The target is ClpS from Chloroflexota, an adapter protein that delivers substrates to the ATP-dependent Clp protease.

Target sequence: MPDEELEKLYRVIILNDDVTTFEFVIVSLVVVFQIEQSRAEAIAWETHTRGQAYVATLPLKEAQEKVFRVQYAARQQGYPLEFVIEPEE

The binder is a nanobody of 119 residues, numbered sequentially along its chain rather than by an antibody scheme.

Starting sequence: QVKLEESGGGLVQAGRSLRLSCAASEHLENSYFTGWFRQAPGKERESVAVISGLSGSTSYADSVKGRFTISRDNAKKTLYLQMNSLKPEDTAVYYCAAARSLSPNSDSWGQGTQVTVSS

A model of the two together, with the target as the first chain:
Amino acid sequence: MPDEELEKLYRVIILNDDVTTFEFVIVSLVVVFQIEQSRAEAIAWETHTRGQAYVATLPLKEAQEKVFRVQYAARQQGYPLEFVIEPEE
Amino acid sequence: QVKLEESGGGLVQAGRSLRLSCAASEHLENSYFTGWFRQAPGKERESVAVISGLSGSTSYADSVKGRFTISRDNAKKTLYLQMNSLKPEDTAVYYCAAARSLSPNSDSWGQGTQVTVSS
Repeated sequence: MPDEELEKLYRVIILNDDVTTFEFVIVSLVVVFQIEQSRAEAIAWETHTRGQAYVATLPLKEAQEKVFRVQYAARQQGYPLEFVIEPEE
Repeated sequence: QVKLEESGGGLVQAGRSLRLSCAASEHLENSYFTGWFRQAPGKERESVAVISGLSGSTSYADSVKGRFTISRDNAKKTLYLQMNSLKPEDTAVYYCAAARSLSPNSDSWGQGTQVTVSS
């Protein structure tokens, strides 16, 4: 059961909020998710205009680890930044 | 909070060009997404063009691609919109805006400048 879930892919979705800055989001996407900068900027802007944006599709463990790292760093800055992890299908 | 003031609007014939300017109270390249929005009577405000404060990357609404160009002069703290091949449907109040956070609630807006395109 756990191994089967770890082989499946999950979509990581970023959610907007009233506090988190574009700078924090873009740096986090580049550093933690290893997303190219221009794409990280596009993701941040889409989150602002549409309330959420697709970030990446990853195995469950990797998605959980990366989301945890960004959310933990966000809390240290006082940001309520959140992600959703959902099955690809 | 950055203060924004638009200028350059007016009445112009279809097929002609117009250049809008947006003067800012501080440098726009520092952590801002900045852009132009427009609102026609009875319609919702829509994004026209956006430029990233960090990389300078630009994006455009489909309805203006190939006709409008956003640019900025960092030394003058000014954002520009070059509008070519204007059409009557481009008639709107054009707003300059700057955004720093994931929420549009904290965006800074200018007062707007009217653009009217006659047939």

The site on ClpS comprises an acidic loop, Asn16 to Thr21, and two helical stretches, one bearing Phe22, Val25 and Ile26, the other running from Gln37 to Thr49. All structures and binding outcomes here are computed, and none comes from an experiment. Each round mutates the template, meaning the best design so far.

## Round 1: F33Y, L54S and S103K

Before these three mutations, binder Phe33 in CDR1 rests against target Phe22, Ile26, Glu41 and Trp45. Leu54 in CDR2 has no lasting contact, while Ser103 in CDR3 hydrogen-bonds to target Asp18 and the backbone of Asp17.

Built from the starting design, the variant is predicted to be much the weaker binder and is discarded. It cannot be placed reliably on ClpS. An added hydroxyl may crowd position 33, or lysine may disrupt the serine's close fit, but the effects cannot be separated.

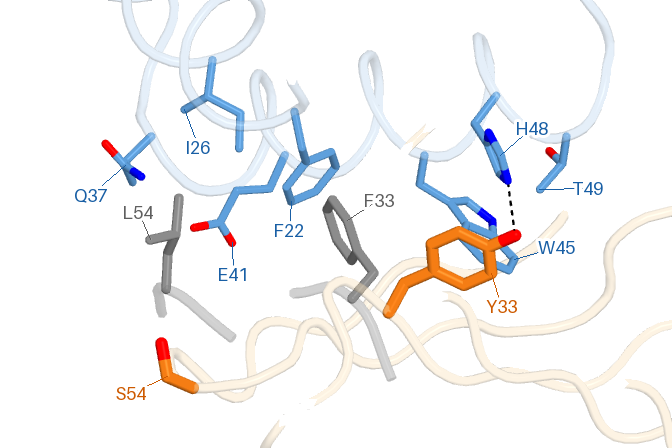
F33Y and L54S near target Phe22, Gln37, Glu41 and Trp45, with old side chains gray, new ones orange and target residues blue. Each close-up shows one of several predicted models, with close polar atoms joined by dashes; some don't hold up in repeat predictions, and the text doesn't count them.

## Round 2: S31A

S31A removes a hydroxyl from a CDR1 residue that has no persistent contact with ClpS.

Taken alone, the mutation is predicted to loosen binding, so the template stands. Alanine makes no lasting contact either, and the interface does not explain the loss.

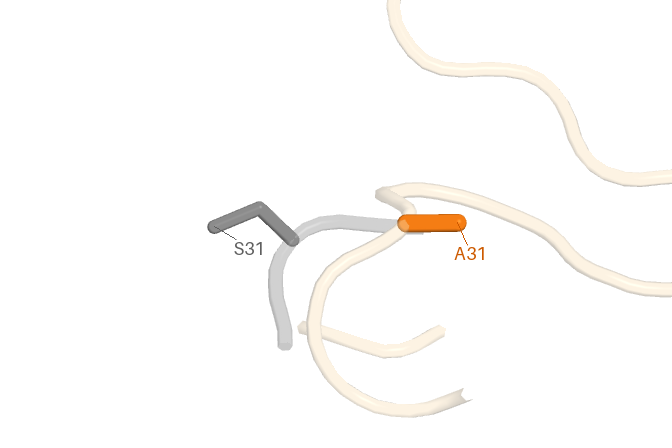
S31A, with the old binder laid onto the new pose and no target residue close enough to draw.

## Round 3: L102K

L102K places a charge in CDR3. Binder Leu102 nestles among target Asn16, Thr20, Phe22, Val25 and Thr47, and its backbone hydrogen-bonds to that of Thr20.

The variant loses predicted affinity and is set aside. Lysine lies against target Thr20, Thr21 and Phe22, and its backbone bonds to His48 instead of Thr20. Binder Tyr32 gains a hydrogen bond to target Glu23. The leucine's partly nonpolar niche probably accommodates a charge poorly, despite the acidic residues nearby.

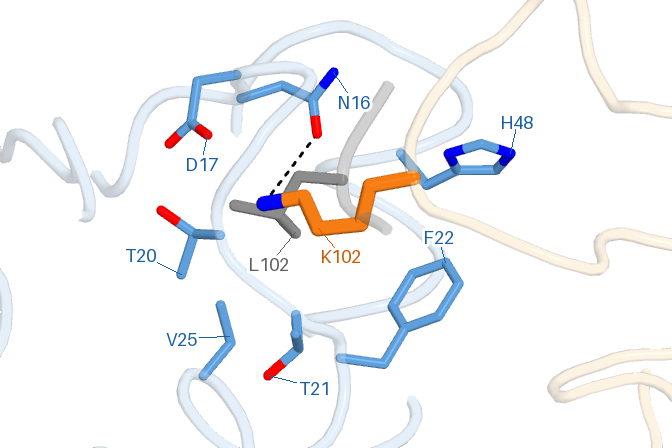
L102K among target Asn16, Thr20, Thr21, Phe22, Val25 and His48.

## Round 4: S55T, P104F and D107T

In the template, Ser55 hydrogen-bonds to target Glu41. Binder Pro104 leans on target His48, to which binder Asp107 forms a hydrogen bond.

The computed effect of the three mutations is unfavorable, and none is kept. Both threonines preserve the hydrogen bonds, Thr55 adds packing against target Gln37 and Glu41, and Phe104 reaches His48 and Thr49. More contact therefore need not mean a better design. Losing proline's rigidity is one possible cost, though it is not tested separately.

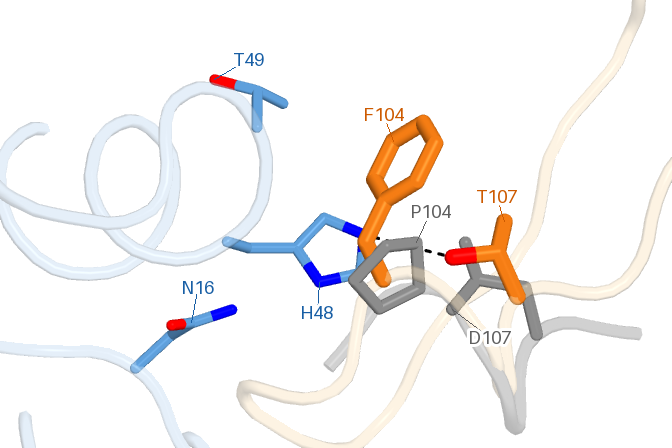
P104F and D107T beside target Asn16, His48 and Thr49.

## Round 5: L54S

L54S now appears alone, replacing a CDR2 leucine that has no stable partner on ClpS.

The modelled complex is tighter than the template's, and the variant becomes the new template. Ser54 hydrogen-bonds to target Gln37 and Glu41, so a small hydroxyl side chain seems to suit this polar face of the helix. The loss in round 1 thus probably arises from one or both of its companions.

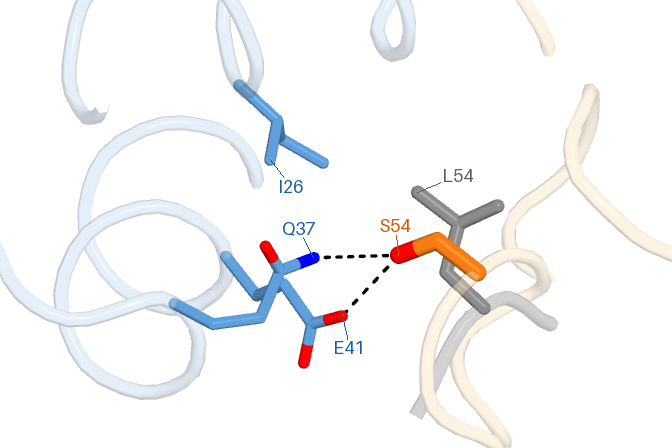
L54S near target Ile26, Gln37 and Glu41.

## Round 6: R100A, L102I and D107G

All three mutations fall in CDR3. Arg100 pairs its backbone with that of target Phe22, Leu102 fills the niche beside target Val25, and Asp107 bonds to target His48.

This variant is predicted to be a far weaker binder than the template and is dropped. No dependable binding geometry emerges. Isoleucine branches closer to the backbone than leucine and may fit badly, while glycine may slacken the loop, but no single mutation can be blamed.

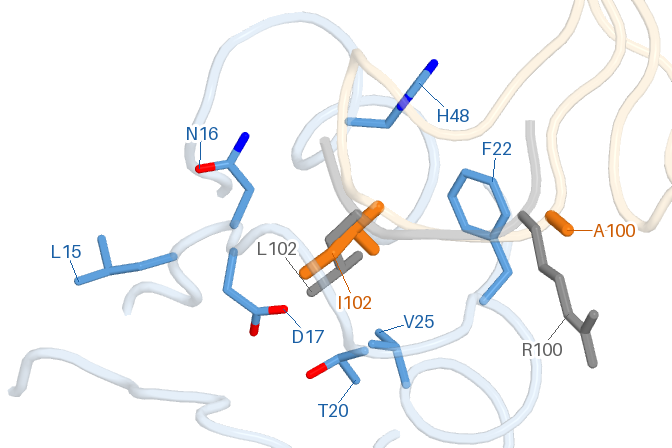
L102I and R100A with target Asn16, Thr20, Phe22, Val25 and His48.

## Round 7: S101T

S101T adds a methyl group to a CDR3 serine that only grazes target Asp17 through Phe22 and His48.

On its own, the mutation is expected to tighten binding, and it joins L54S in the template. Thr101 settles against target Asp18 and Val19. The methyl plausibly closes a small gap, and branching may also steady the binder's loop.

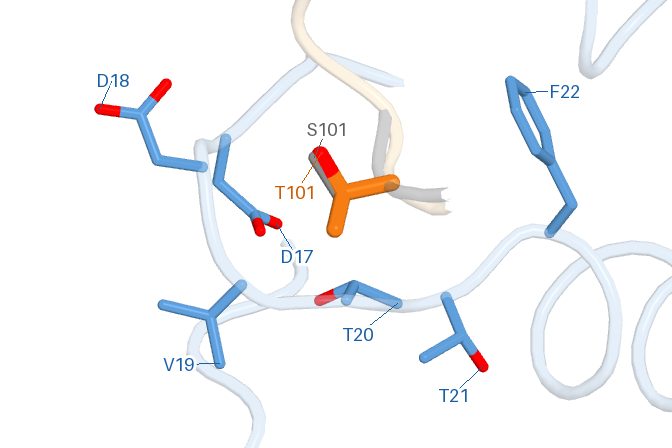
S101T alongside target residues Asp17 through Phe22.

## Round 8: E29S

E29S removes a negative charge from CDR1, at a position with no sustained target contact.

The variant loses affinity in the prediction and is not retained. Ser29 also stays out of contact, but the interface shifts. Binder Tyr32 meets target Phe22, Glu23 and Ile26, while binder Ser54 and the Ser55 backbone lose hydrogen bonds to target Glu41. The effect may be indirect, though these shifts do not establish its cause.

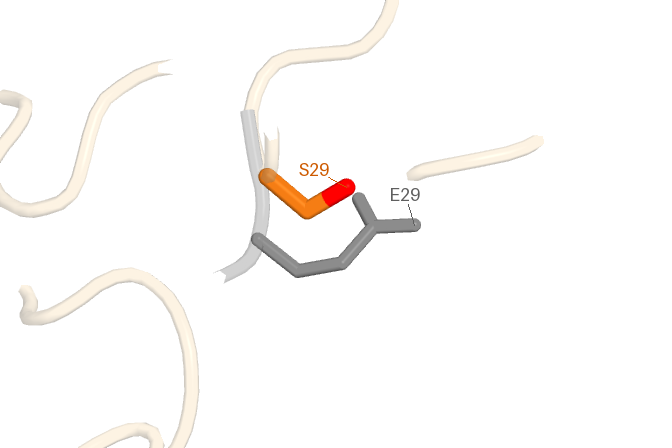
E29S, with no target residue near enough to be shown.

## Round 9: S57G

S57G removes the side chain of a CDR2 serine that just brushes target Glu41.

The mutation has essentially no predicted effect, and the template is unchanged. Glycine has no regular contact with ClpS, which suggests that the serine's glancing touch contributes little.

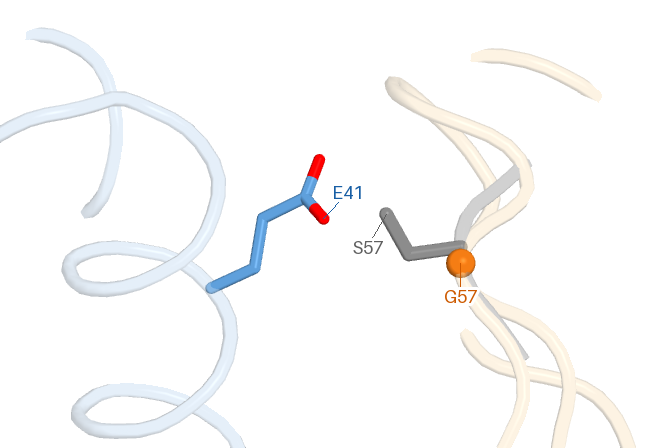
S57G near target Glu41.

## Round 10: T101F

T101F substitutes an aromatic ring for the binder threonine lying against target Asp18 and Val19.

The resulting complex is computed to be less tight, so threonine stays. Phe101 rests on target Thr21 instead, and its backbone bonds to His48. Binder Phe37 and Ser103 gain packing against target Trp45 and Asp17, respectively, while the binder's Ser55 backbone loses its bond to Glu41. The ring is probably too large for the space threonine occupies.

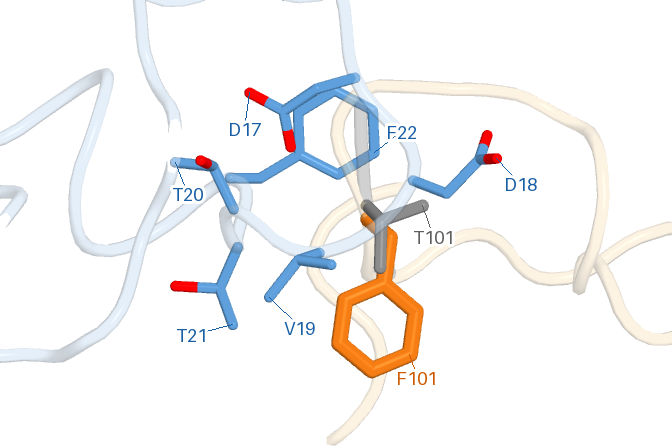
T101F with target Asp18, Val19, Thr20 and Thr21.

## Round 11: E29S, R100N and N105R

Of the binder residues replaced, Glu29 has no lasting target contact, Arg100 shares a backbone hydrogen bond with target Phe22, and Asn105 in CDR3 hydrogen-bonds to target Asp18.

Against the template, the variant is by far the weaker predicted binder and is rejected. Yet Asn100 keeps the backbone bond, Arg105 packs against Asp18 and forms a salt bridge with it, and Ser29 remains unengaged. E29S may contribute, given round 8, but the contacts do not account for so large a loss.

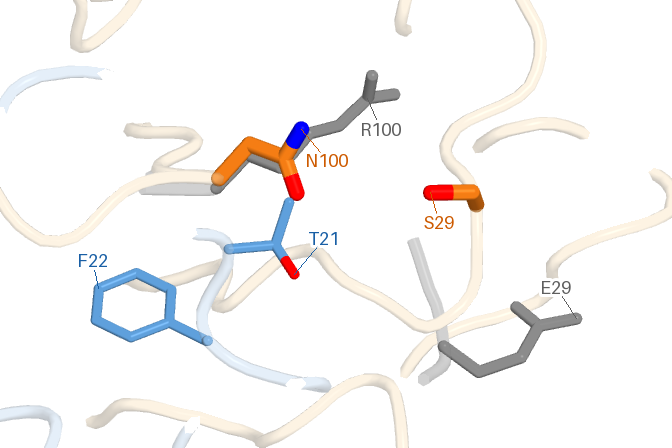
R100N and E29S, shown with target Thr21 and Phe22.

## Round 12: G53S, S57G and R100N

In CDR2, Gly53 has no consistent target contact and Ser57 skims target Glu41. In CDR3, Arg100 holds the backbone of target Phe22.

Taken together, the mutations are predicted to bind ClpS more tightly, and all three enter the template. Ser53 and Gly57 make no lasting contact, and Asn100 preserves the backbone bond. Binder Tyr32 gains packing against target Phe22, Glu23 and Ile26. Meanwhile, binder Ser54 and the Ser55 backbone give up bonds to target Glu41, and Thr101 leaves target Asp18.

The tyrosine's packing might help, but a similar rearrangement accompanies the loss in round 8. Neither that shift nor any one mutation can claim the gain.

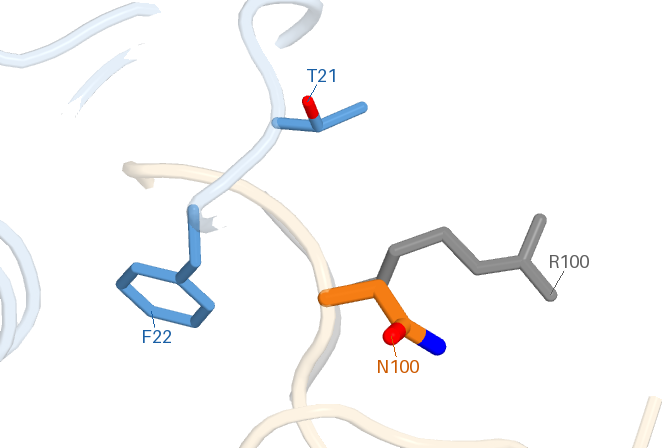
R100N beside target Thr21 and Phe22.

## Round 13: F33L

F33L replaces the CDR1 ring that now touches target Phe22, Glu41 and Trp45.

The variant suffers a large loss of predicted affinity, and phenylalanine is retained. Leucine still reaches Phe22 and Trp45, but both it and binder Tyr32 lose contact with Glu41. Binder Thr101 trades packing against target Val19 for a backbone bond to His48, while Ser52 and Leu102 gain packing against target Glu41 and Asp17, respectively. Hydrophobicity alone seems insufficient here, and a broad, flat ring probably fits the target's aromatic surface better.

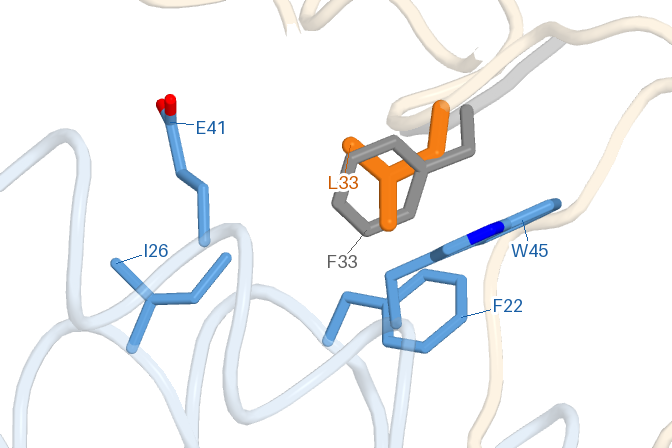
F33L among target Phe22, Ile26, Glu41 and Trp45.

## Round 14: N105R

N105R, this time alone, replaces a binder asparagine that touches and hydrogen-bonds to target Asp18.

The computed effect is about neutral, so the template keeps asparagine. Arginine forms a salt bridge with Asp18. The cost of desolvating the charges and ordering a long side chain may cancel the attraction.

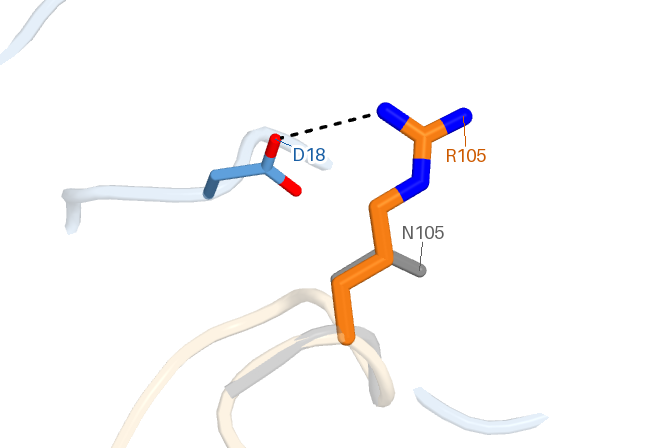
N105R next to target Asp18.

## Round 15: L102S

L102S puts a small polar residue in place of the binder leucine surrounded by target Asn16, Thr20, Phe22, Val25 and Thr47.

The complex is predicted to be far less tight, and leucine stays. The variant has no trustworthy placement from which to read contacts. Serine probably leaves the niche unfilled. Together with L102K, this points to a need for nonpolar bulk.

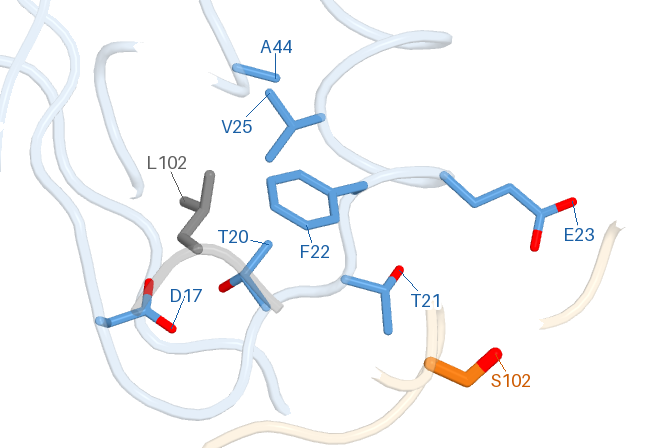
L102S, with the variant laid onto the earlier design's pose, near target Thr20, Phe22, Val25 and Ala44.

## Round 16: D107S

D107S shortens and neutralizes the CDR3 aspartate that lies against target His48 and hydrogen-bonds to it.

The variant is predicted to be neither clearly stronger nor weaker, and the template stands. Serine scarcely reaches His48, and binder Ala99 loses its packing there, but the backbone of binder Thr101 gains a bond to that histidine. Either the aspartate adds little or the new bond compensates.

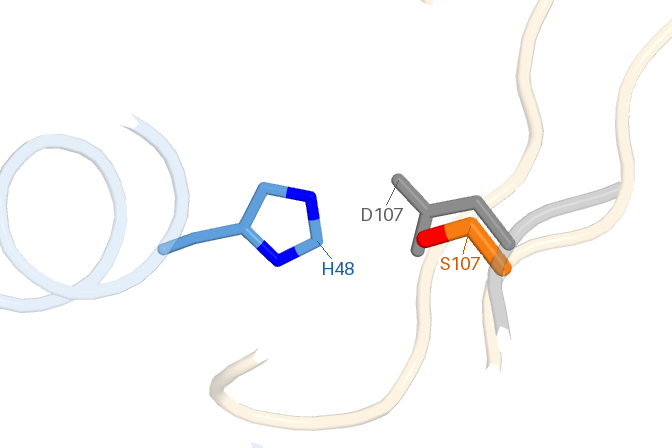
D107S beside target His48.

The best design overall is the template from round 12, which carries G53S, L54S, S57G, R100N and S101T. It is predicted to bind far better than the starting nanobody, and its interface is modelled with confidence.

Final sequence: QVKLEESGGGLVQAGRSLRLSCAASEHLENSYFTGWFRQAPGKERESVAVISSSSGGTSYADSVKGRFTISRDNAKKTLYLQMNSLKPEDTAVYYCAAANTLSPNSDSWGQGTQVTVSS

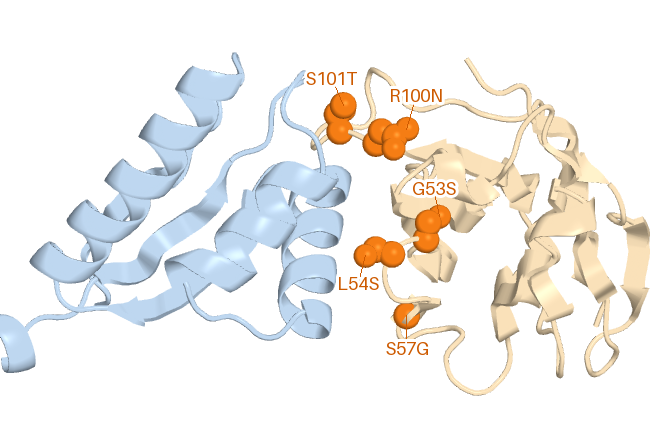
The whole final complex, with ClpS pale blue, the binder pale orange and side chains that differ from the start as orange spheres.

Against this target, the predictions favor two hydrophobic anchors on the binder. One is leucine at 102, in the niche lined by target Phe22, Val25 and Thr47. The other is phenylalanine at 33, against target Phe22, Glu41 and Trp45. Binder Tyr32, Phe37 and Val50 extend the packing, while backbone hydrogen bonds from positions 100, 102 and 103 fasten CDR3 to target Phe22, Thr20 and Asp17.

Around these anchors, the predictions favor small polar side chains: serine at 54, near target Gln37 and Glu41, and threonine at 101, against target Val19. Binder positions 57, 105 and 107 tolerate glycine, arginine and serine, respectively, with no clear gain individually. The changes to avoid are lysine or serine at 102, leucine at 33 and a bulky ring at 101. Binder Glu29 and Ser31 are also best kept, since the mutations tried there lower predicted affinity even though neither residue holds a lasting contact with ClpS.